A surface that mixes exposed hydrophobic side chains with acidic groups and open backbone poses a double problem: a binder must cover the greasy parts without stripping water from polar atoms it cannot pair. Here that surface belongs to a phosphoesterase from Desulfovibrionaceae, and its partner is a 67-residue minibinder with three helices.

Target sequence: MKIALLSDTHVFDVSPWFEAVYERFLASADVLVHCGDMCSFPVWSYLCQHPQFHAVAGNCDDGLLTAELDTRVSFRFDTLTVGVVHGYGYKSIPKLSANLAEAFGPDYDLICFGHTHKPEWERYGRTWVANPGSMREGSYDPTLAYVHLESDGLRYECIHLPATRDAVLAS

Starting binder: MDEYDREFEKYSIEELRFFLERAERYGAVMEAKGFHQSGESKERFDRMLLLIRRLRAALAKKEARQQ

In silico complex, binder last:
């Protein structure tokens, strides 16, 4: 079982590259999570086709997305309690992931966030905190992440995405 | 005033047509996947249908003002 995480997509429409990424890496995940800064109503409406889609509003999201999305969501994944937040407005000192773990509290097994555009996997007590990086088409290093539920715990996997539709489909 | 109504006023007719076309296209994908038939998926599908109705109403209102 796996959760697919994406964040900080920062595009105004769904492109052929974005569709290829969805079909190759996101469609098959048991849960799909967008950690904010979608910045696009068409992208949100496209991702709604995933049967288990969760999303939060980020600091660059406006218009229809701020009306549609909450800034924080929680859900159950198997026996796990998962929280999602973008991270904007939380203290970054000493470290944003640590402050998020404290803010959500120890009842959360996994916290997913974005905002920093940096893949991250950190543990604070019993809580894991994950960032998939930025899945922005055309950026230097677009990424997404998986969180795998395995018999011995959670495993993070960062996926570095090829620049072209054809390369995404071949990977 | 509804938050949707405030946000719709910020967009041009062209932008609202763009949003509506995408919502209808991807709402049709959700329906083809059977979202209208199951509990949690039905709630998300019904929210998409409501949003499509709101977009249609907002677009019609703005188009009437330009005539």
């Amino acid at each position: 079982m796996k959760i697919a995480l994406l964040s900080d997509t920062h595009v105004f429409d769904v492109s052929p590259w974005f569709e290829a990424v969805y079909e190759r890496f996101l469609a098959s995940a048991d849960v799909l999570v967008h950690c904010g800064d979608m910045c696009s109503f068409p992208v949100w409406s496209y991702l709604c086709q995933h049967p288990q889609f969760h999303a939060v509003a980020g600091n660059c999201d406006d218009g229809l997305l701020t009306a549609e999305l909450d800034t924080r969501v929680s859900f159950r994944f198997d026996t796990l309690t998962v929280g999602v937040v973008h991270g904007y407005g939380y203290k970054s000192i000493p470290k944003l992931s640590a402050n998020l773990a404290e803010a959500f509290g120890p009842d959360y097994d996994l916290i997913c966030f974005g905002h920093t555009h940096k893949p991250e996997w950190e543990r604070y007590g019993r809580t894991w905190v994950a960032n998939p990086g930025s899945m922005r088409e055309g950026s230097y290093d677009p990424t997404l992440a998986y969180v795998h539920l395995e018999s011995d715990g959670l495993r993070y996997e960062c996926i570095h995405l090829p620049a072209t539709r054809d390369a995404v489909l071949a990977s | 005033m509804d938050e949707y109504d405030r946000e719709f006023e910020k967009y041009s007719i062209e932008e609202l047509r763009f949003f509506l076309e995408r919502a209808e296209r991807y709402g049709a994908v959700m329906e083809a996947k059977g979202f209208h038939q199951s509990g949690e998926s039905k709630e998300r599908f019904d929210r998409m249908l409501l949003l499509i109705r709101r977009l249609r109403a907002a677009l019609a209102k703005k188009e009437a003002r330009q005539q």

The binder's first helix lies against the target's Gly63, Leu64, Ala67 and Glu68. Its second runs from target Asp13, Phe41 and Pro42 toward Gln49, the following loop meets His50 and Pro51, and its third returns over Cys48 and Trp44. All structures and binding effects described here come from computation, not measurement. Each mutant is made from, and compared with, the best design so far, called the parent.

It seems from the prediction that the E7A mutant binds far more strongly than the parent. In the first helix, Glu7 rests on the target's Gly63, whereas Ala7 touches both Gly63 and Leu64. Binder Tyr11 also gains packing and a backbone hydrogen bond with Leu64, and binder Tyr4 settles against target Glu68. Trading a carboxylate for a methyl probably lets the helix sit closer to this acid-flanked patch. E7A is carried forward.

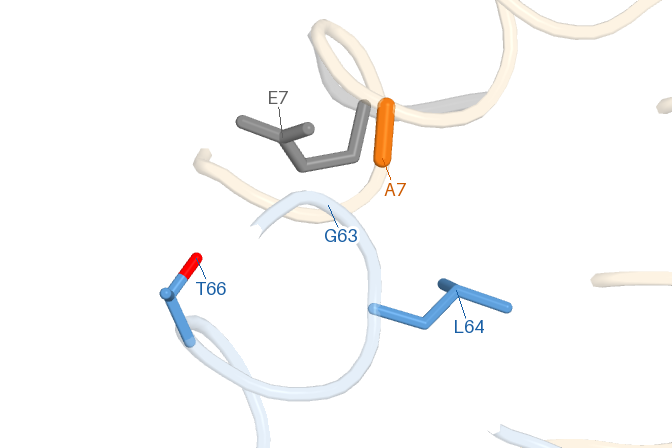
E7A beside target Gly63, Leu64 and Thr66, with the old side chain gray, the new one orange and target residues blue. The close-ups each come from a single predicted structure, whose polar contacts are dashed; the text follows the consensus of the predictions, so the two can differ.

Carrying A23Q, the binder is predicted to bind far worse than the parent. Ala23, in the second helix, lies against the target's Phe41. Glutamine instead hydrogen-bonds to target Ser45, the binder shifts, and its Tyr11 and Phe18 lose Leu64 and Asp13, respectively. The longer side chain apparently lacks room, and the new bond cannot repay the disruption.

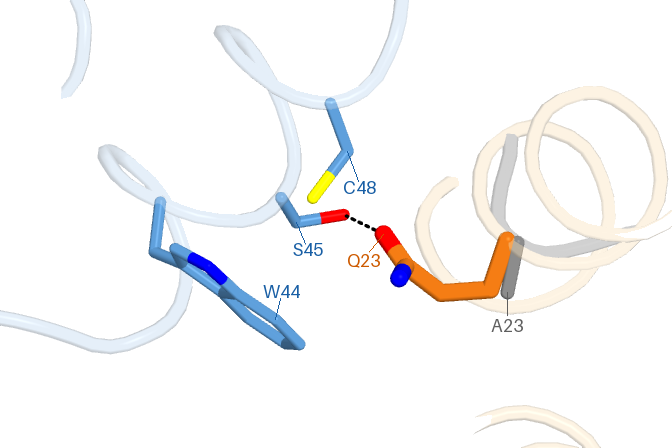
A23Q near target Trp44, Ser45 and Cys48, with the parent overlaid on the mutant's pose.

According to the structural model, F18L greatly decreases binding. The ring of Phe18, in the second helix, covers target Asp13 and Pro42, while leucine finds no lasting partner. The binder moves, and its contacts from Glu3 to Ala67 and from Ala7 to Gly63 disappear, although its Phe8 picks up target Phe41. Leucine is hydrophobic too, so what is missing is probably the ring's reach and flat face.

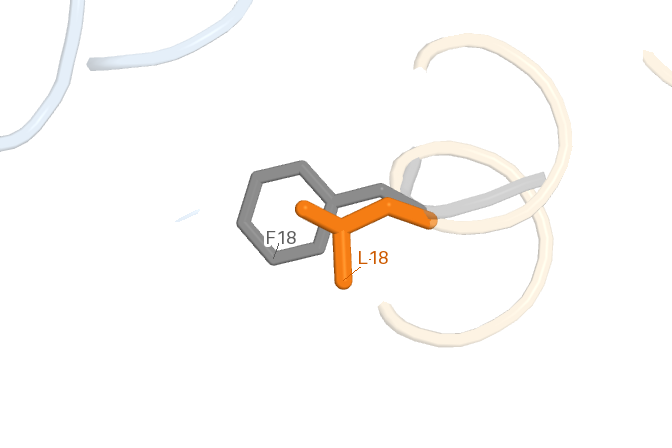
F18L with the parent overlaid on the mutant's pose and no target residue near enough to draw.

With F35W, the result is likely a much poorer binder than the parent. Loop residue Phe35 sits on target Gln49, His50 and Pro51. Tryptophan keeps these and adds Cys48, and binder Arg44 gains a hydrogen bond to the backbone of target Phe53. However, binder Tyr11, Tyr26 and Val29 each lose packing, suggesting that the larger ring fits at the expense of other parts of the interface.

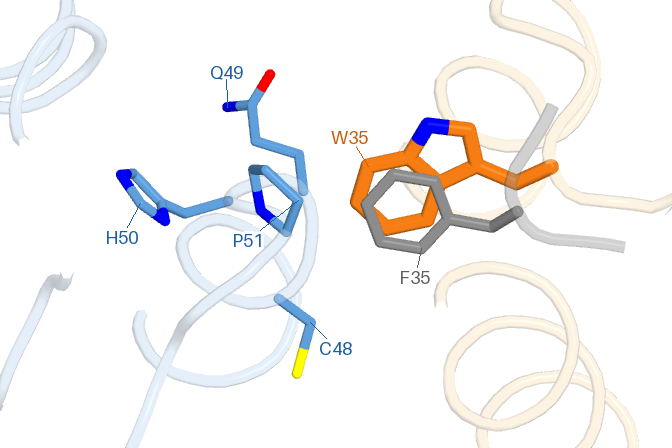
F35W beside target Cys48, Gln49, His50 and Pro51.

The binder is next altered by F35E. Its predicted grip is greatly loosened. Where phenylalanine lay across the target's Gln49 to Pro51, there is now no reliable bound arrangement from which to read contacts. A plausible reason is that glutamate offers no broad nonpolar face and is costly to withdraw from water. Phe35 stays.

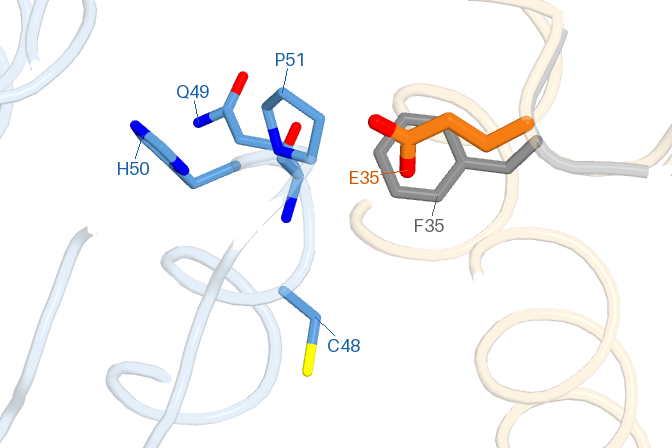
F35E overlaid on the parent's pose, near target Cys48, Gln49, His50 and Pro51.

The computed effect of E3K on binding, judged against the parent, is an improvement. Glu3, early in the first helix, leans on target Ala67. Lysine preserves that contact and adds a hydrogen bond to the Ala67 backbone. Unlike a carboxylate, its amino group can donate to a carbonyl, and its positive charge may suit this acidic stretch. E3K joins E7A in the parent.

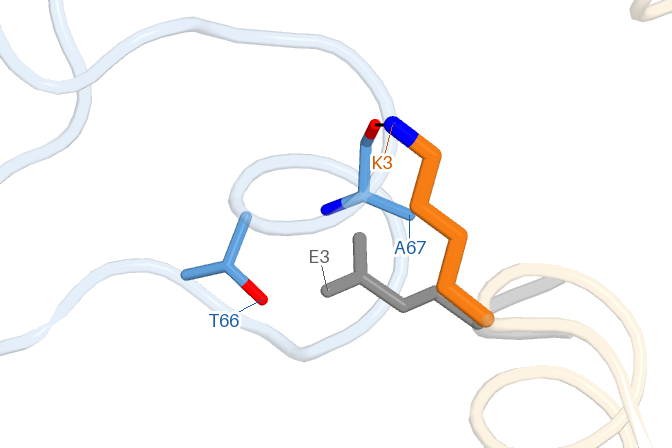
E3K beside target Thr66 and Ala67.

The Y26Q mutant seems, as modelled, to bind less strongly than the parent. Tyrosine and glutamine at this second-helix position both touch target Ser45 and Tyr46, so the contacts do not explain the decline.

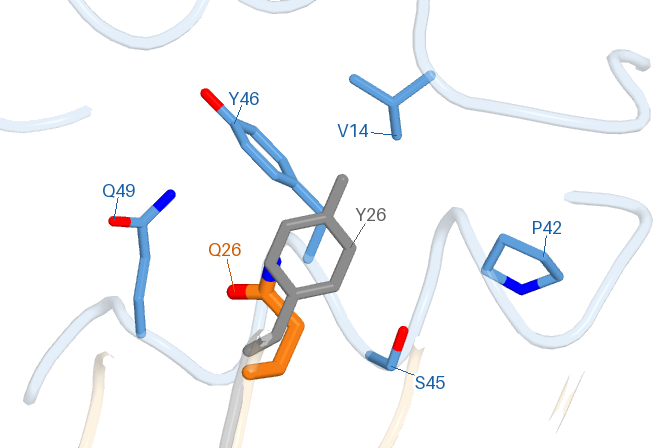
Y26Q among target Val14, Pro42, Ser45, Tyr46 and Gln49.

Carrying Y11H/F19R, the binder is expected to bind worse than the parent. Loop residue Tyr11 lies against target Asp62 and Leu64 and hydrogen-bonds to the backbone of Gly63 and Leu64; histidine maintains none of this. In the second helix, Arg19 keeps Phe19's contact with target Phe41, exchanges Pro42 for Leu64 and forms a salt bridge with Asp62. The tyrosine's lost interactions may outweigh that bridge, but the two edits cannot be judged separately.

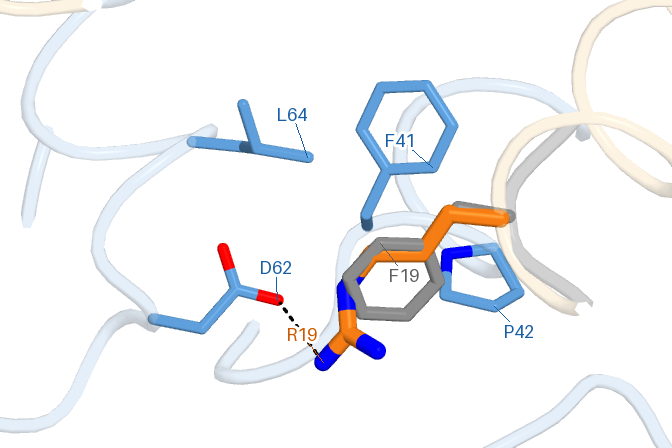
F19R among target Phe41, Pro42, Asp62 and Leu64.

In the structural model, Y4K/K33G sharply decreases binding. The parent's Tyr4 spans target Leu64, Ala67 and Glu68, hydrogen-bonding to the last, and its Lys33 rests on Gln49. The mutant cannot be placed on the target with confidence. Losing the ring could unseat the first helix, glycine could fray the end of the second, or both could contribute.

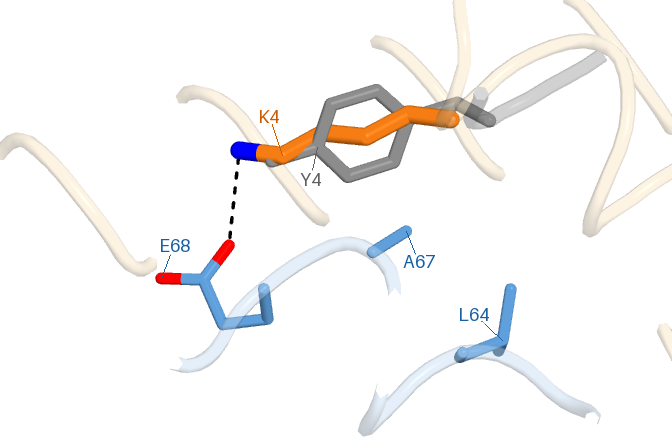
Y4K near target Leu64, Ala67 and Glu68.

Putting K3Y/V29T into the parent likely makes a far poorer binder. Lys3 had bonded to the backbone of target Ala67, and Val29, in the second helix, had touched Gln49. The mutant's position is too uncertain to assign new contacts. Tyrosine removes a positive charge and threonine makes a nonpolar contact more polar, and either might be responsible.

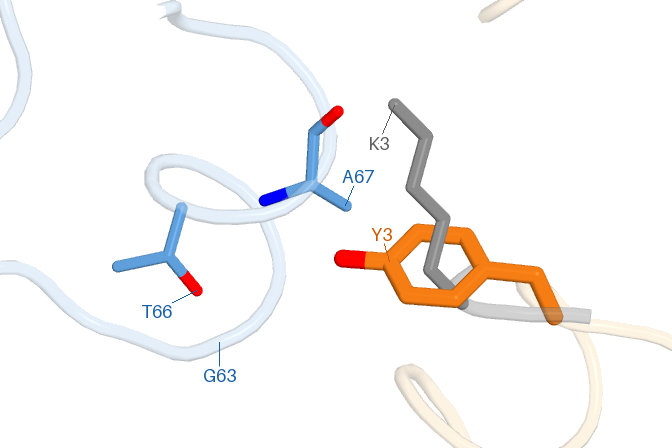
K3Y overlaid on the parent's pose, near target Gly63, Thr66 and Ala67.

The binder is altered by R22S. Its modelled grip stays about as it was. Arg22, in the second helix, pairs with target Asp13 and touches Pro42, while serine retains only Pro42. The salt bridge seems to add little overall, perhaps because water satisfies both charges nearly as well. The parent is unchanged.

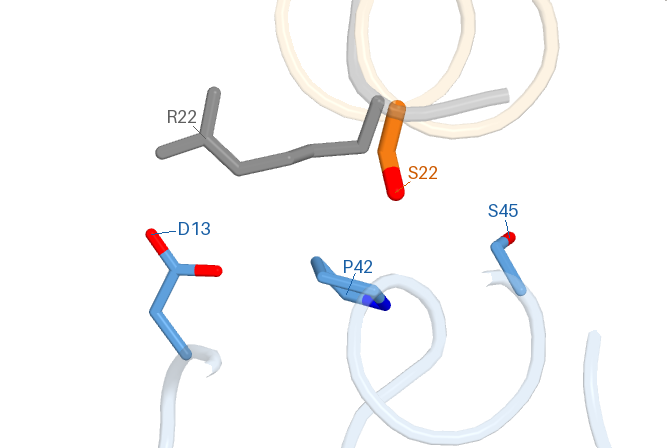
R22S beside target Asp13, Pro42 and Ser45.

Judged against the parent, the predicted effect of F8D is a reduction in binding. Phe8, in the first helix, covers target Leu64, but aspartate holds on to nothing there. Binder Ala7 loses Gly63, which binder Lys10 now touches, and binder Arg47 loses its hydrogen bond to the Glu68 backbone. A short, charged side chain is presumably a poor companion for the target's leucine.

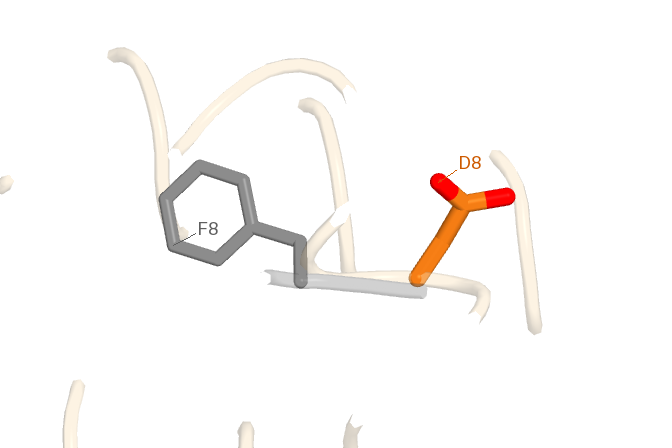
F8D with the parent overlaid on the mutant's pose and no target residue near enough to draw.

It appears from the model that the F19Y/Y26S mutant binds about as strongly as the parent. Tyr19 keeps target Phe41 but gives up Pro42, and binder Leu55 loses Phe41. Ser26 no longer reaches target Tyr46, yet stays on Ser45 and hydrogen-bonds to its backbone. The edits may each be mild or may offset one another, and neither is kept.

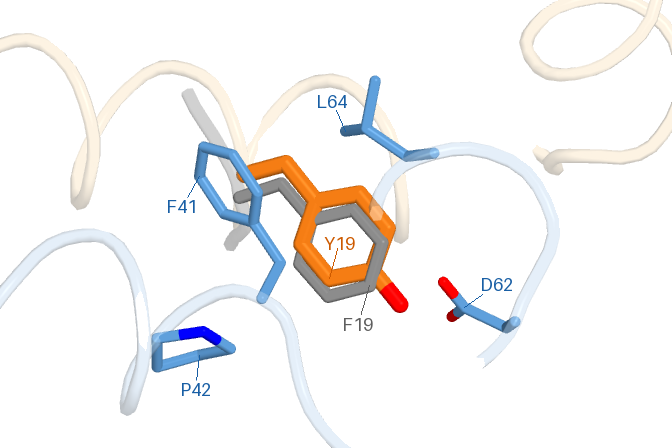
F19Y among target Phe41, Pro42, Asp62 and Leu64.

Carrying F35Y, the binder is predicted to bind much like the parent. Tyrosine preserves the ring's contacts with target Gln49, His50 and Pro51 and bonds to the Gln49 backbone, while binder Ser41 bonds to that of Pro51. These hydrogen bonds may merely replace ones to water. Taken with tryptophan and glutamate, this suggests a site suited to a single aromatic ring. The parent retains Phe35.

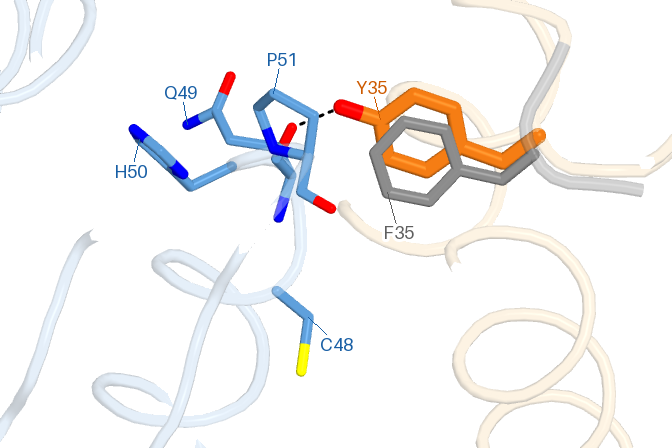
F35Y beside target Cys48, Gln49, His50 and Pro51.

According to the structural model, E40D leaves binding essentially unaffected. Glu40, in the third helix, only grazes target Gln52, and the shorter aspartate makes no persistent contact. With the charge preserved at the rim of the interface, little seems to be at stake. The edit is not adopted.

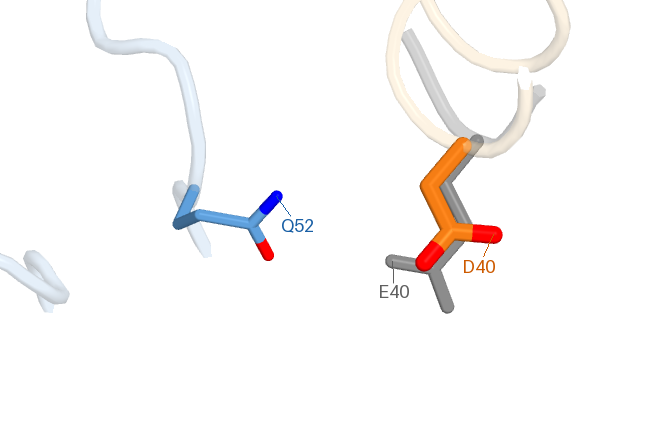
E40D near target Gln52.

With F8L/Y26A, the result is likely a better binder than the parent. Leu8 keeps the hydrophobic contact with target Leu64 that aspartate lost. Ala26 retains target Ser45 but not Tyr46, and binder Tyr4 leaves Leu64, so the contacts alone do not account for the gain. Alanine favors helices and may fit more easily than the flexible, polar glutamine tried there, but the benefit could equally come from Leu8. Both edits are kept.

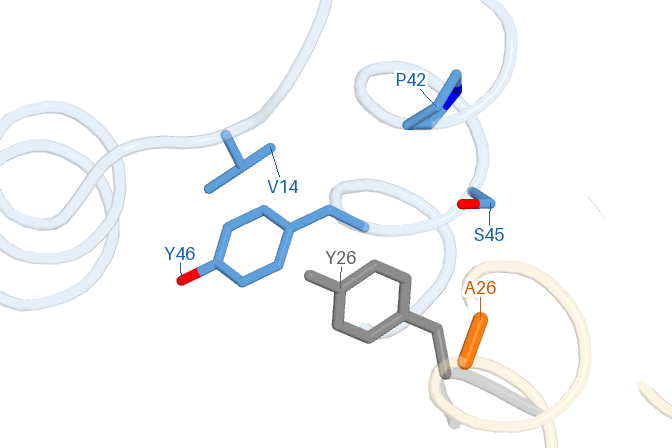
Y26A among target Val14, Pro42, Ser45 and Tyr46.

The best design overall is E3K/E7A/F8L/Y26A, which has a confidently modelled interface and is predicted to bind far better than the starting binder.

Final sequence: MDKYDRALEKYSIEELRFFLERAERAGAVMEAKGFHQSGESKERFDRMLLLIRRLRAALAKKEARQQ

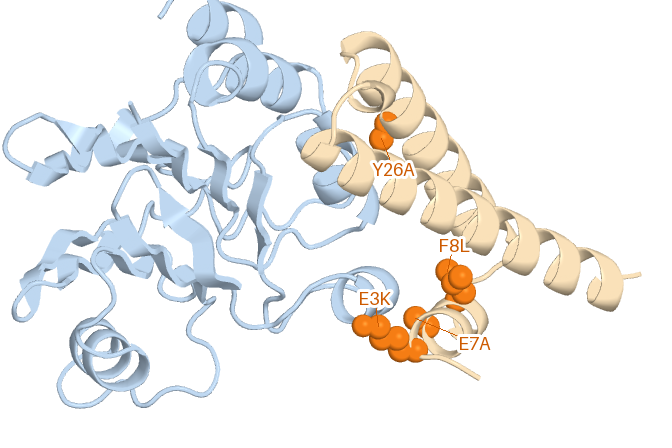
The whole final complex, with the target pale blue, the binder pale orange and the side chains of E3K/E7A/F8L/Y26A as orange spheres.

Along the target's Asp62 to Glu68, the predictions favor a small side chain at binder position 7, lysine at 3 to reach the Ala67 backbone, and a hydrophobic residue at 8 against Leu64. Binder Tyr4 and Tyr11 supply both packing and hydrogen bonds here, though each was changed only alongside another edit.

Around target Phe41 and Pro42, they favor phenylalanine at binder position 18 and alanine at 23, and at the target's Gln49 to Pro51, phenylalanine or tyrosine at 35. Binder position 26 accepts a small residue in the pairs tested, while 22 and 40 tolerate the replacements tried. The third helix adds backbone hydrogen bonds through Arg44, a salt bridge through Arg47 and nonpolar cover through Met48, Leu51 and Leu55, all untested by edits.

The predictions argue against acidic residues at binder positions 3, 7, 8 and 35, glutamine at 23 or 26, leucine at 18 and tryptophan at 35. Overall they favor a close, well-sized fit, with new polar bonds added only where the surrounding packing is largely preserved.